The starting design was an antibody Fv that sat against a largely helical face of its target, an archaeal DUF1699 family protein, mainly through its light chain. Both the structures and the outcomes described here were computed, not measured. Residues are numbered sequentially along each chain.

Target: MKIIKFTNKEKVIKEIEKGVEDEVVYLSIRPSIDVIVALLENDPNIRIILCPPSLYNLTSTRVKNALKKVGISLEKGSHKVGRPVKYNKRDIEEILKLYNSGIPVSKIANELGIPRRTIYYYLNKVKNNEL

Starting design: VH: QVQLTESGPGLVAPSQSLSITCTVSGFSLTKFGVHWVRQPPGKGLEWLVVIRSDDRKYYNSALKSRLSISKDNSKSQVFLKMNSLQTDDTAMYYCARFKQGNYWGQGTTLTVSS VL: DIELTQSPATLSVTPGDSVSLSCRASQSVKYRLHWYQQKSHESPRLLIKYLAFLDSGIPSRFSGSGSGTDFTLSINSVETEDFGMYFCQQSYSPTLTFGGGTKLEIK

Backbone model:
Amino acid sequence: MKIIKFTNKEKVIKEIEKGVEDEVVYLSIRPSIDVIVALLENDPNIRIILCPPSLYNLTSTRVKNALKKVGISLEKGSHKVGRPVKYNKRDIEEILKLYNSGIPVSKIANELGIPRRTIYYYLNKVKNNEL
Amino acid sequence: QVQLTESGPGLVAPSQSLSITCTVSGFSLTKFGVHWVRQPPGKGLEWLVVIRSDDRKYYNSALKSRLSISKDNSKSQVFLKMNSLQTDDTAMYYCARFKQGNYWGQGTTLTVSS
Amino acid sequence: DIELTQSPATLSVTPGDSVSLSCRASQSVKYRLHWYQQKSHESPRLLIKYLAFLDSGIPSRFSGSGSGTDFTLSINSVETEDFGMYFCQQSYSPTLTFGGGTKLEIK
Repeated sequence: MKIIKFTNKEKVIKEIEKGVEDEVVYLSIRPSIDVIVALLENDPNIRIILCPPSLYNLTSTRVKNALKKVGISLEKGSHKVGRPVKYNKRDIEEILKLYNSGIPVSKIANELGIPRRTIYYYLNKVKNNEL
Repeated sequence: QVQLTESGPGLVAPSQSLSITCTVSGFSLTKFGVHWVRQPPGKGLEWLVVIRSDDRKYYNSALKSRLSISKDNSKSQVFLKMNSLQTDDTAMYYCARFKQGNYWGQGTTLTVSS
Repeated sequence: DIELTQSPATLSVTPGDSVSLSCRASQSVKYRLHWYQQKSHESPRLLIKYLAFLDSGIPSRFSGSGSGTDFTLSINSVETEDFGMYFCQQSYSPTLTFGGGTKLEIK
């Protein structure tokens, strides 16, 4: 995952112009058309753009629809911990099933072989309607 | 204020060579490539060649044997040469930048006629 | 080089009609397809970049769609300023190509 923390659009674009190979790029500014086009031009592998929920909500419907047409996902997220995005929907459903049954997260982690941080990550995403 | 301006001879006889210059301002040729595109009267757009910021060059395969491109970064100039001109090379010739915006010159007309 | 075939060659419409212009590539260009408008005696004007992204100042009645090899420029409710030539252009290859163009003219 490439993390771009700059809050100035020109600095963000300049960082992208150095070349990006990551499938996932995190942005700390609103994903404007100029920034998205810079990613399309300089990252041949781009698939997912992550940004904070507030900036996701500020992104226009037109921009979100255009990203969908080119097969790129705009997602709410955080750059703070490299949580594996590899866990599939079945794993997440099993976590929720065990959690809603009242099983402690530490025991869920032990039973499923899934780190506690990963379990809390998905529980928080579901609570916030981010899944 | 990105600008591109073409300058060329206007009228050239058949079998001679074309030399046209693109002068750019508002950006550096060390950071952006420049493309050449032509348009015969009443016809469509034909891409000719690019010189990239790193001096890599790519050519329209049908015209490659007649084209050459070079640049002078310090003068902000790109030079297009086309050899063995024929009447069907009569066209408007544009230079353009396609990255981080879309900028075209006003074009320069080349007429190939006896 | 990648060939782009535009159809129809000419499209005659009345203002207020909605229209679609086709561009077909000889091989996949993924999303690296762009649309231009050109009026008489003017340089081309970029309308849509990377399949679906409107350039700055382009009216929302313009939209792009398609995938891979088959692309469509749509104009919802054509206005009098929309008449002119339309070109598609691919940037998937380092050797760029333009389509042959579609003339949009008043009926």

Light-chain Tyr31, Tyr50 and Phe53 surrounded target Leu40, and light-chain Arg32 hydrogen-bonded to its backbone. Heavy-chain Gln100 reached target Glu17.

## Step 1: Tyr50Thr

Light-chain Tyr50, in CDR-L2, lay against target Val37, Leu40 and Glu41 and hydrogen-bonded to Glu41. With Tyr50Thr, predicted binding showed a large loss relative to the starting design, and no reliable pose emerged. Threonine was probably too short to cover the surface spanned by the ring.

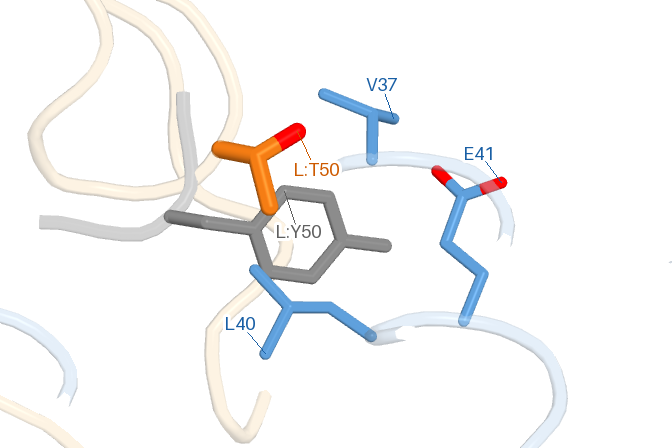
Light-chain Tyr50Thr beside target Val37, Leu40 and Glu41, with the old side chain gray, the new one orange and the target blue. Dashes in these pictures mark polar contacts in a single prediction; the discussion ignores those that don't recur across predictions.

## Step 2: Lys30Arg/Leu51Ile

Light-chain Lys30 had no steady target contact, while light-chain Leu51 touched target Val70. The modelled interface of Lys30Arg/Leu51Ile was better than the starting one, and both substitutions were kept.

Arg30 hydrogen-bonded to the backbone of target Pro44 and Ile46, and Ile51 still met Val70. Light-chain Tyr31 gained hydrogen bonds to the target backbone at Leu40 and Asp43, plus packing on Ile46, although some contacts with target Ala66, Leu67 and Lys69 lapsed. Arginine's several donors suit exposed carbonyls and may have anchored CDR-L1, but neither substitution was tested alone.

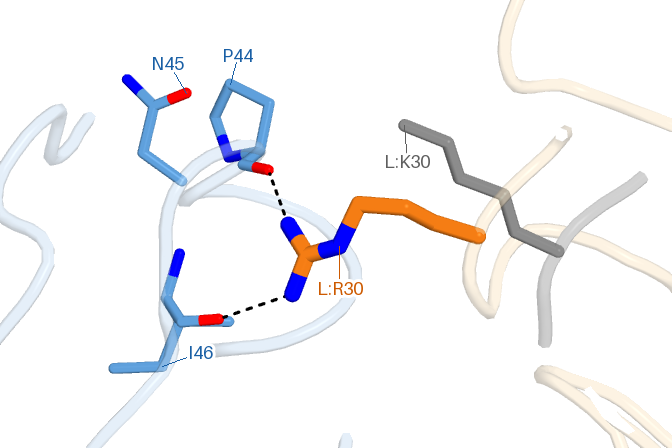
Light-chain Lys30Arg beside target Pro44, Asn45 and Ile46.

## Step 3: Phe53Tyr

Light-chain Phe53 nestled among target Ile33, Ile36, Val37, Leu40, Ala66 and Val70. After Phe53Tyr, predicted binding deteriorated sharply from the best design so far, and the pose became uncertain. The added hydroxyl probably found neither room nor a hydrogen-bonding partner in this nonpolar pocket.

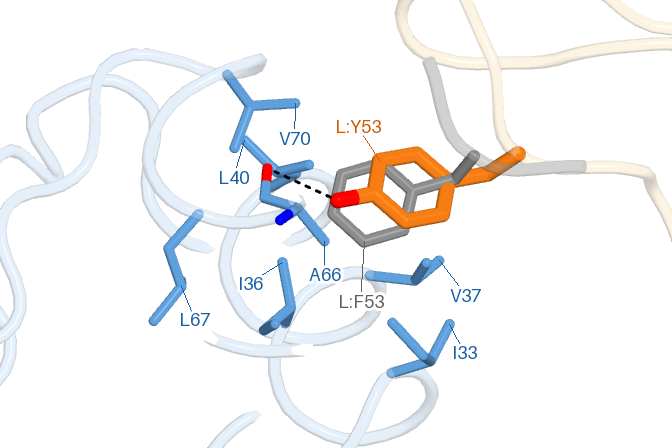
Light-chain Phe53Tyr among target Ile33, Ile36, Val37, Leu40, Ala66, Leu67 and Val70.

## Step 4: Ile51Tyr/Phe53Tyr

Light-chain Ile51 rested on target Val70, and light-chain Phe53 occupied the nonpolar pocket. Ile51Tyr/Phe53Tyr would be expected to compromise binding severely, and it gave no dependable pose. Phe53Tyr had done as much alone, so little could be learned about Tyr51.

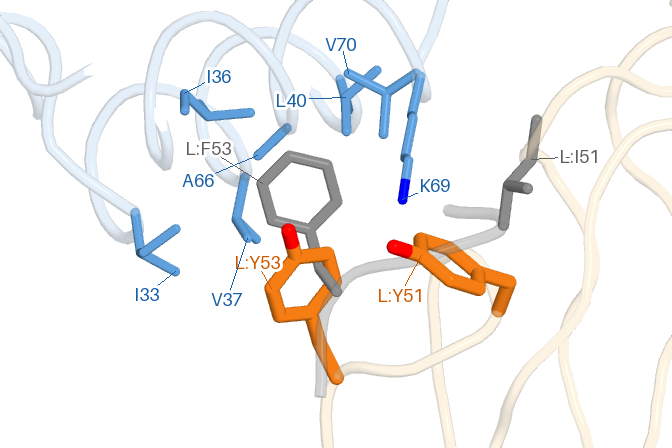
Light-chain Ile51Tyr/Phe53Tyr near target Ile33, Ile36, Val37, Leu40, Ala66, Lys69 and Val70.

## Step 5: Lys99Ser/Tyr50Arg

Heavy-chain Lys99 and light-chain Tyr50 both touched target Glu41, with Tyr50 also covering Val37 and Leu40. The binder bearing Lys99Ser/Tyr50Arg was predicted to stick far less well than the best design so far. It could not be placed with confidence. Arginine might pair with a glutamate, but would probably cover the nonpolar residues poorly; shortening Lys99 may have added to the loss.

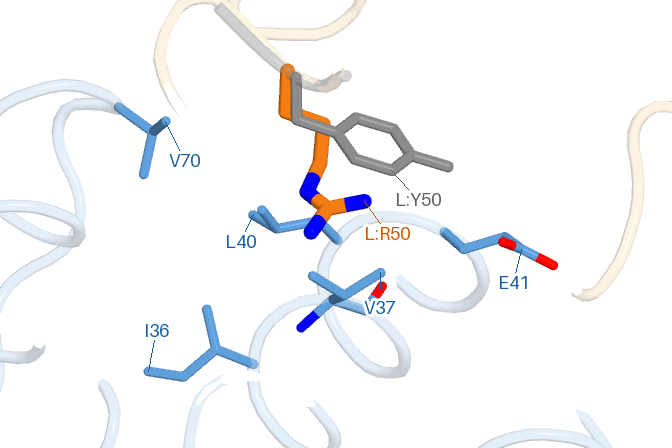
Light-chain Tyr50Arg, laid onto the earlier design's pose, near target Ile36, Val37, Leu40, Glu41 and Val70.

## Step 6: Gly33Asn/Leu54Gln

Neither heavy-chain Gly33 nor light-chain Leu54 touched the target consistently. For Gly33Asn/Leu54Gln, predicted binding showed a gain over the best design so far, and both were carried forward. The new residues made no steady contact either, so contacts did not explain the gain.

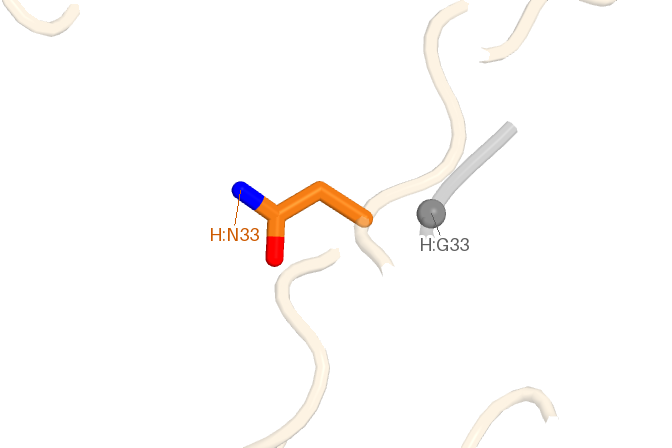
Heavy-chain Gly33Asn, with no target residue close enough to be drawn.

## Step 7: Arg30Ser/Tyr31Met

Light-chain Arg30 bonded to the target backbone at Pro44 and Ile46, close to the like charge of Arg47. Light-chain Tyr31 bonded to the target backbone at Leu40 and Asp43 and packed against Leu40, Ile46 and Val70. The computed interface of Arg30Ser/Tyr31Met was much worse than that of the best design so far, with no settled pose. Serine lacks arginine's reach and methionine lacks tyrosine's hydroxyl, so both backbone anchors were probably removed together.

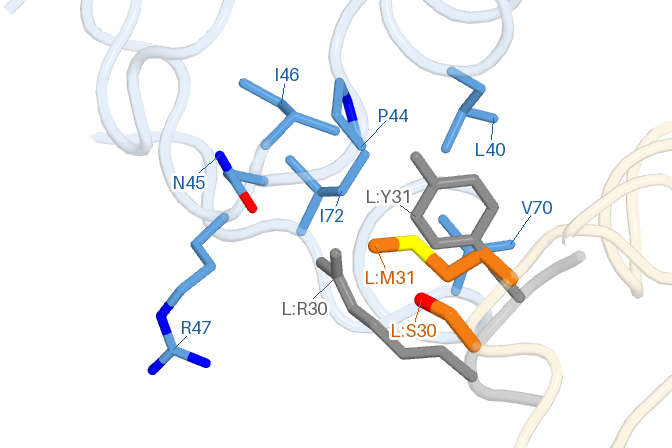
Light-chain Arg30Ser/Tyr31Met near target Leu40, Pro44, Asn45, Ile46, Arg47, Val70 and Ile72.

## Step 8: Tyr50Arg/Ala52Gly

Light-chain Tyr50 lay on target Leu40 and Glu41, while light-chain Ala52 only grazed target Lys69. After Tyr50Arg/Ala52Gly, modelled binding deteriorated greatly and the pose was unreliable. Arg50 had now accompanied two large losses, pointing to the missing ring, although glycine could also have loosened the loop.

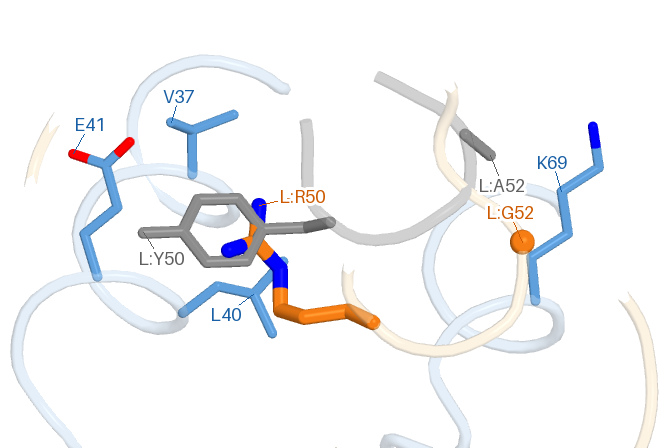
Light-chain Tyr50Arg/Ala52Gly beside target Val37, Leu40, Glu41 and Lys69.

## Step 9: Ala52Val

The methyl group of light-chain Ala52 just brushed target Lys69. Ala52Val would be expected to improve binding, and it became the best design so far. Val52 packed against Lys69, though light-chain Phe53 lost touch with target Val70. Lysine has a long hydrocarbon stem, and valine's extra carbons plausibly filled a gap beside it.

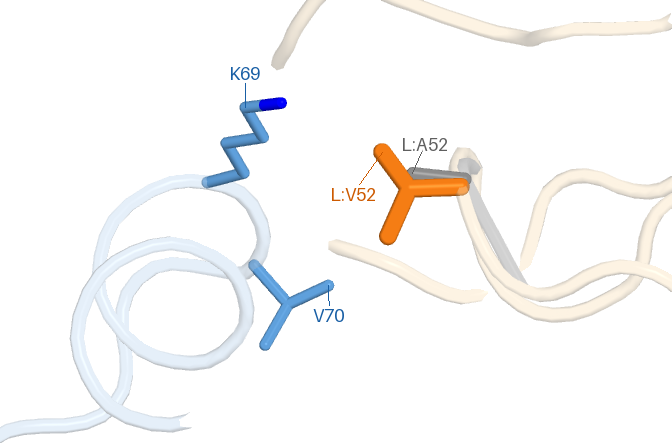
Light-chain Ala52Val beside target Lys69 and Val70.

## Step 10: Arg30Lys/Thr95Leu

Light-chain Arg30 held the backbone of target Pro44 and Ile46, whereas light-chain Thr95 had no steady contact. The binder bearing Arg30Lys/Thr95Leu was predicted to stick less well than the best design so far.

Neither new residue engaged the target steadily. Light-chain Tyr31 lost its bond to target Leu40 and its packing on Ile46, and light-chain Arg32 left target Pro44. Since lysine kept the charge, arginine's hydrogen-bonding geometry seemed to be what mattered, though Leu95 may have contributed.

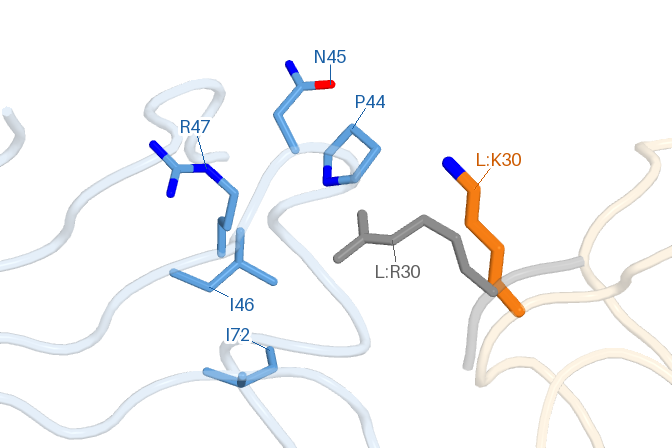
Light-chain Arg30Lys near target Pro44, Asn45, Ile46, Arg47 and Ile72.

## Step 11: Tyr31Trp/Tyr50Trp

Light-chain Tyr31 bonded to the target backbone at Leu40 and Asp43, and light-chain Tyr50 covered target Val37, Leu40 and Glu41. For Tyr31Trp/Tyr50Trp, predicted binding showed a loss relative to the best design so far.

Trp31 kept the Leu40 bond and added packing on target Pro44, but lost the Asp43 bond. Trp50 no longer touched Val37. The larger rings apparently preserved the binding mode while fitting less exactly.

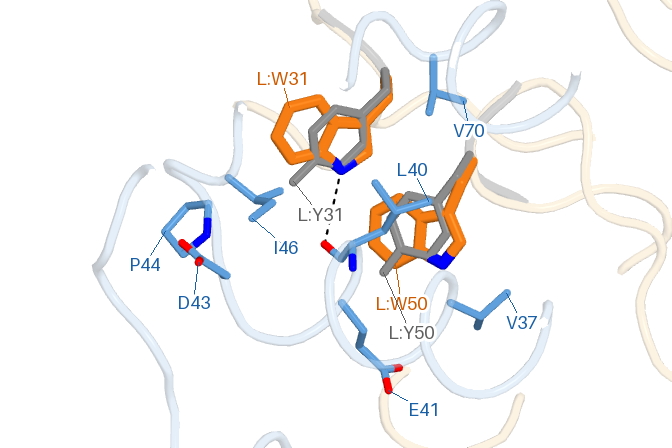
Light-chain Tyr31Trp/Tyr50Trp near target Val37, Leu40, Glu41, Asp43, Pro44, Ile46 and Val70.

## Step 12: Lys99Tyr/Tyr50Ser

Heavy-chain Lys99 touched target Glu41 and hydrogen-bonded to Asn42, while light-chain Tyr50 spanned target Val37, Leu40 and Glu41. The modelled interface of Lys99Tyr/Tyr50Ser was far worse than that of the best design so far, and no clear pose formed. As with threonine, a small side chain at light-chain position 50 could account for this, leaving the effect of Tyr99 unknown.

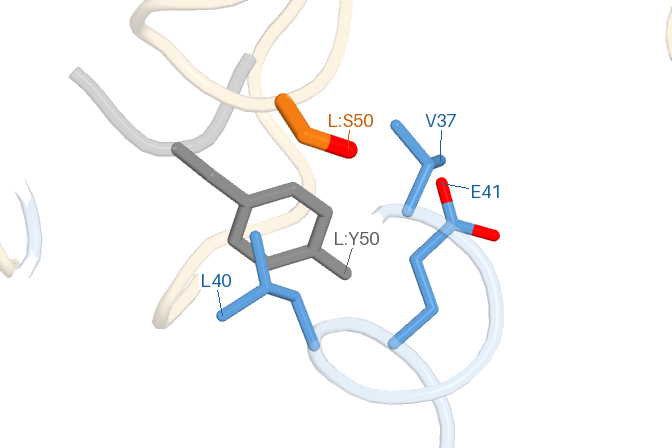
Light-chain Tyr50Ser beside target Val37, Leu40 and Glu41.

## Step 13: Arg30His/Phe53Leu

Light-chain Arg30 gripped the backbone of target Pro44 and Ile46, and light-chain Phe53 sat among target Ile33, Ile36, Val37, Leu40 and Ala66. After Arg30His/Phe53Leu, predicted binding deteriorated steeply, without a trustworthy pose. Histidine may have fallen short of the backbone, leucine may have underfilled the pocket, or both.

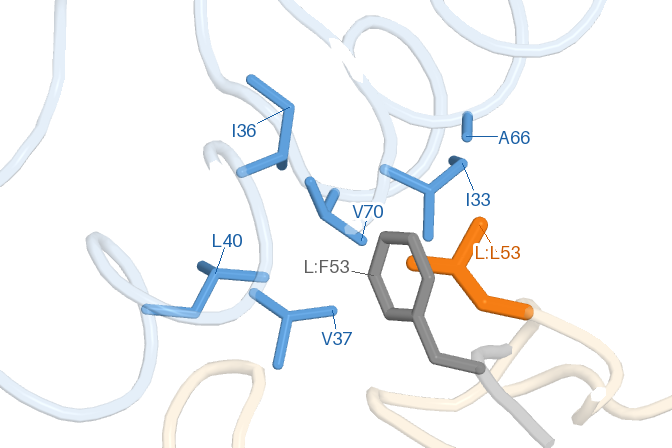
Light-chain Phe53Leu near target Ile33, Ile36, Val37, Leu40, Ala66 and Val70.

## Step 14: Arg30Asn/Ile51Leu

Light-chain Arg30 bonded to the target's Pro44–Ile46 loop, while light-chain Ile51 by now only skimmed target Lys69. Arg30Asn/Ile51Leu would be expected to compromise binding heavily.

Asn30 made no steady contact, and light-chain Tyr31 lost both bonds to the target backbone and its packing on Ile46. Leu51 skimmed Lys69 as isoleucine had, making the loss of arginine the likelier cause.

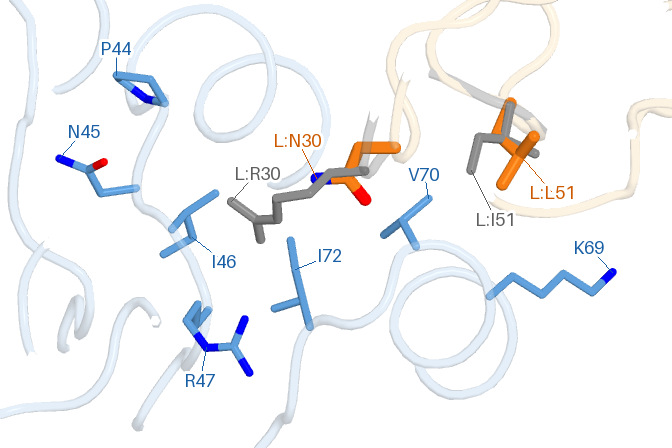
Light-chain Arg30Asn/Ile51Leu near target Pro44, Asn45, Ile46, Arg47, Lys69, Val70 and Ile72.

## Step 15: Arg30Tyr/Ile51Phe

Light-chain Arg30 was again tied to the backbone of target Pro44 and Ile46, with light-chain Ile51 at the edge of target Lys69. The binder bearing Arg30Tyr/Ile51Phe was predicted to stick much less well than the best design so far.

Phe51 packed against target Lys69 and Val70, but Tyr30 found no steady partner. Light-chain Tyr31 lost both bonds to the target backbone, and heavy-chain Lys99 lost its bond to target Asn42. The added packing apparently could not replace this network.

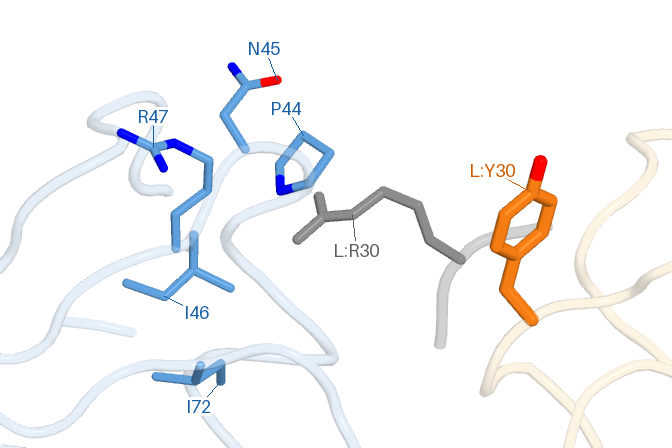
Light-chain Arg30Tyr near target Pro44, Asn45, Ile46, Arg47 and Ile72.

## The final design and the target's preferences

The best design overall came from step 9, combining heavy-chain Gly33Asn with light-chain Lys30Arg/Leu51Ile/Ala52Val/Leu54Gln. Its predicted binding was far better than at the start, and its interface was modelled with confidence.

Final design: VH: QVQLTESGPGLVAPSQSLSITCTVSGFSLTKFNVHWVRQPPGKGLEWLVVIRSDDRKYYNSALKSRLSISKDNSKSQVFLKMNSLQTDDTAMYYCARFKQGNYWGQGTTLTVSS VL: DIELTQSPATLSVTPGDSVSLSCRASQSVRYRLHWYQQKSHESPRLLIKYIVFQDSGIPSRFSGSGSGTDFTLSINSVETEDFGMYFCQQSYSPTLTFGGGTKLEIK

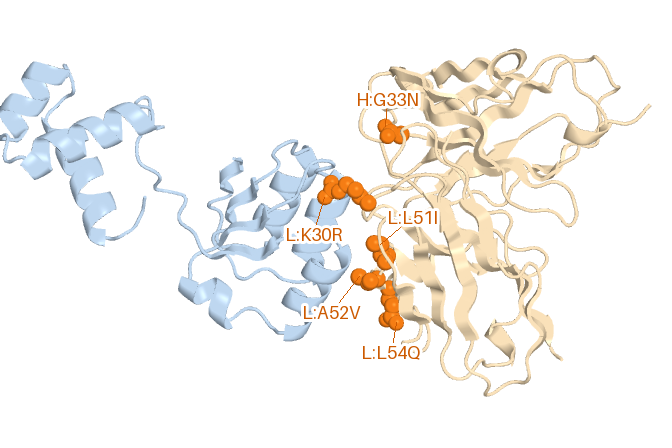
The final complex, with the target pale blue, the binder pale orange and side chains that differ from the start as orange spheres.

The predictions favored a nonpolar core bordered by hydrogen bonds to the target backbone. At the core, light-chain position 53 was best served by phenylalanine in the pocket around target Ile36, Val37 and Leu40, and light-chain position 50 by a tyrosine across Val37, Leu40 and Glu41. At the border, they favored light-chain Arg30 and Tyr31 as donors to the backbone between target Leu40 and Ile46, even with target Arg47 nearby. A compact, branched light-chain Val52 suited target Lys69. Heavy-chain Lys99 added contact with target Glu41 and Asn42, but was never varied alone.

In the light chain, the predictions argued against a hydroxyl on the ring at 53 and against small or charged residues at 50. From paired substitutions only, they also disfavored replacing Arg30 or enlarging both tyrosines to tryptophan.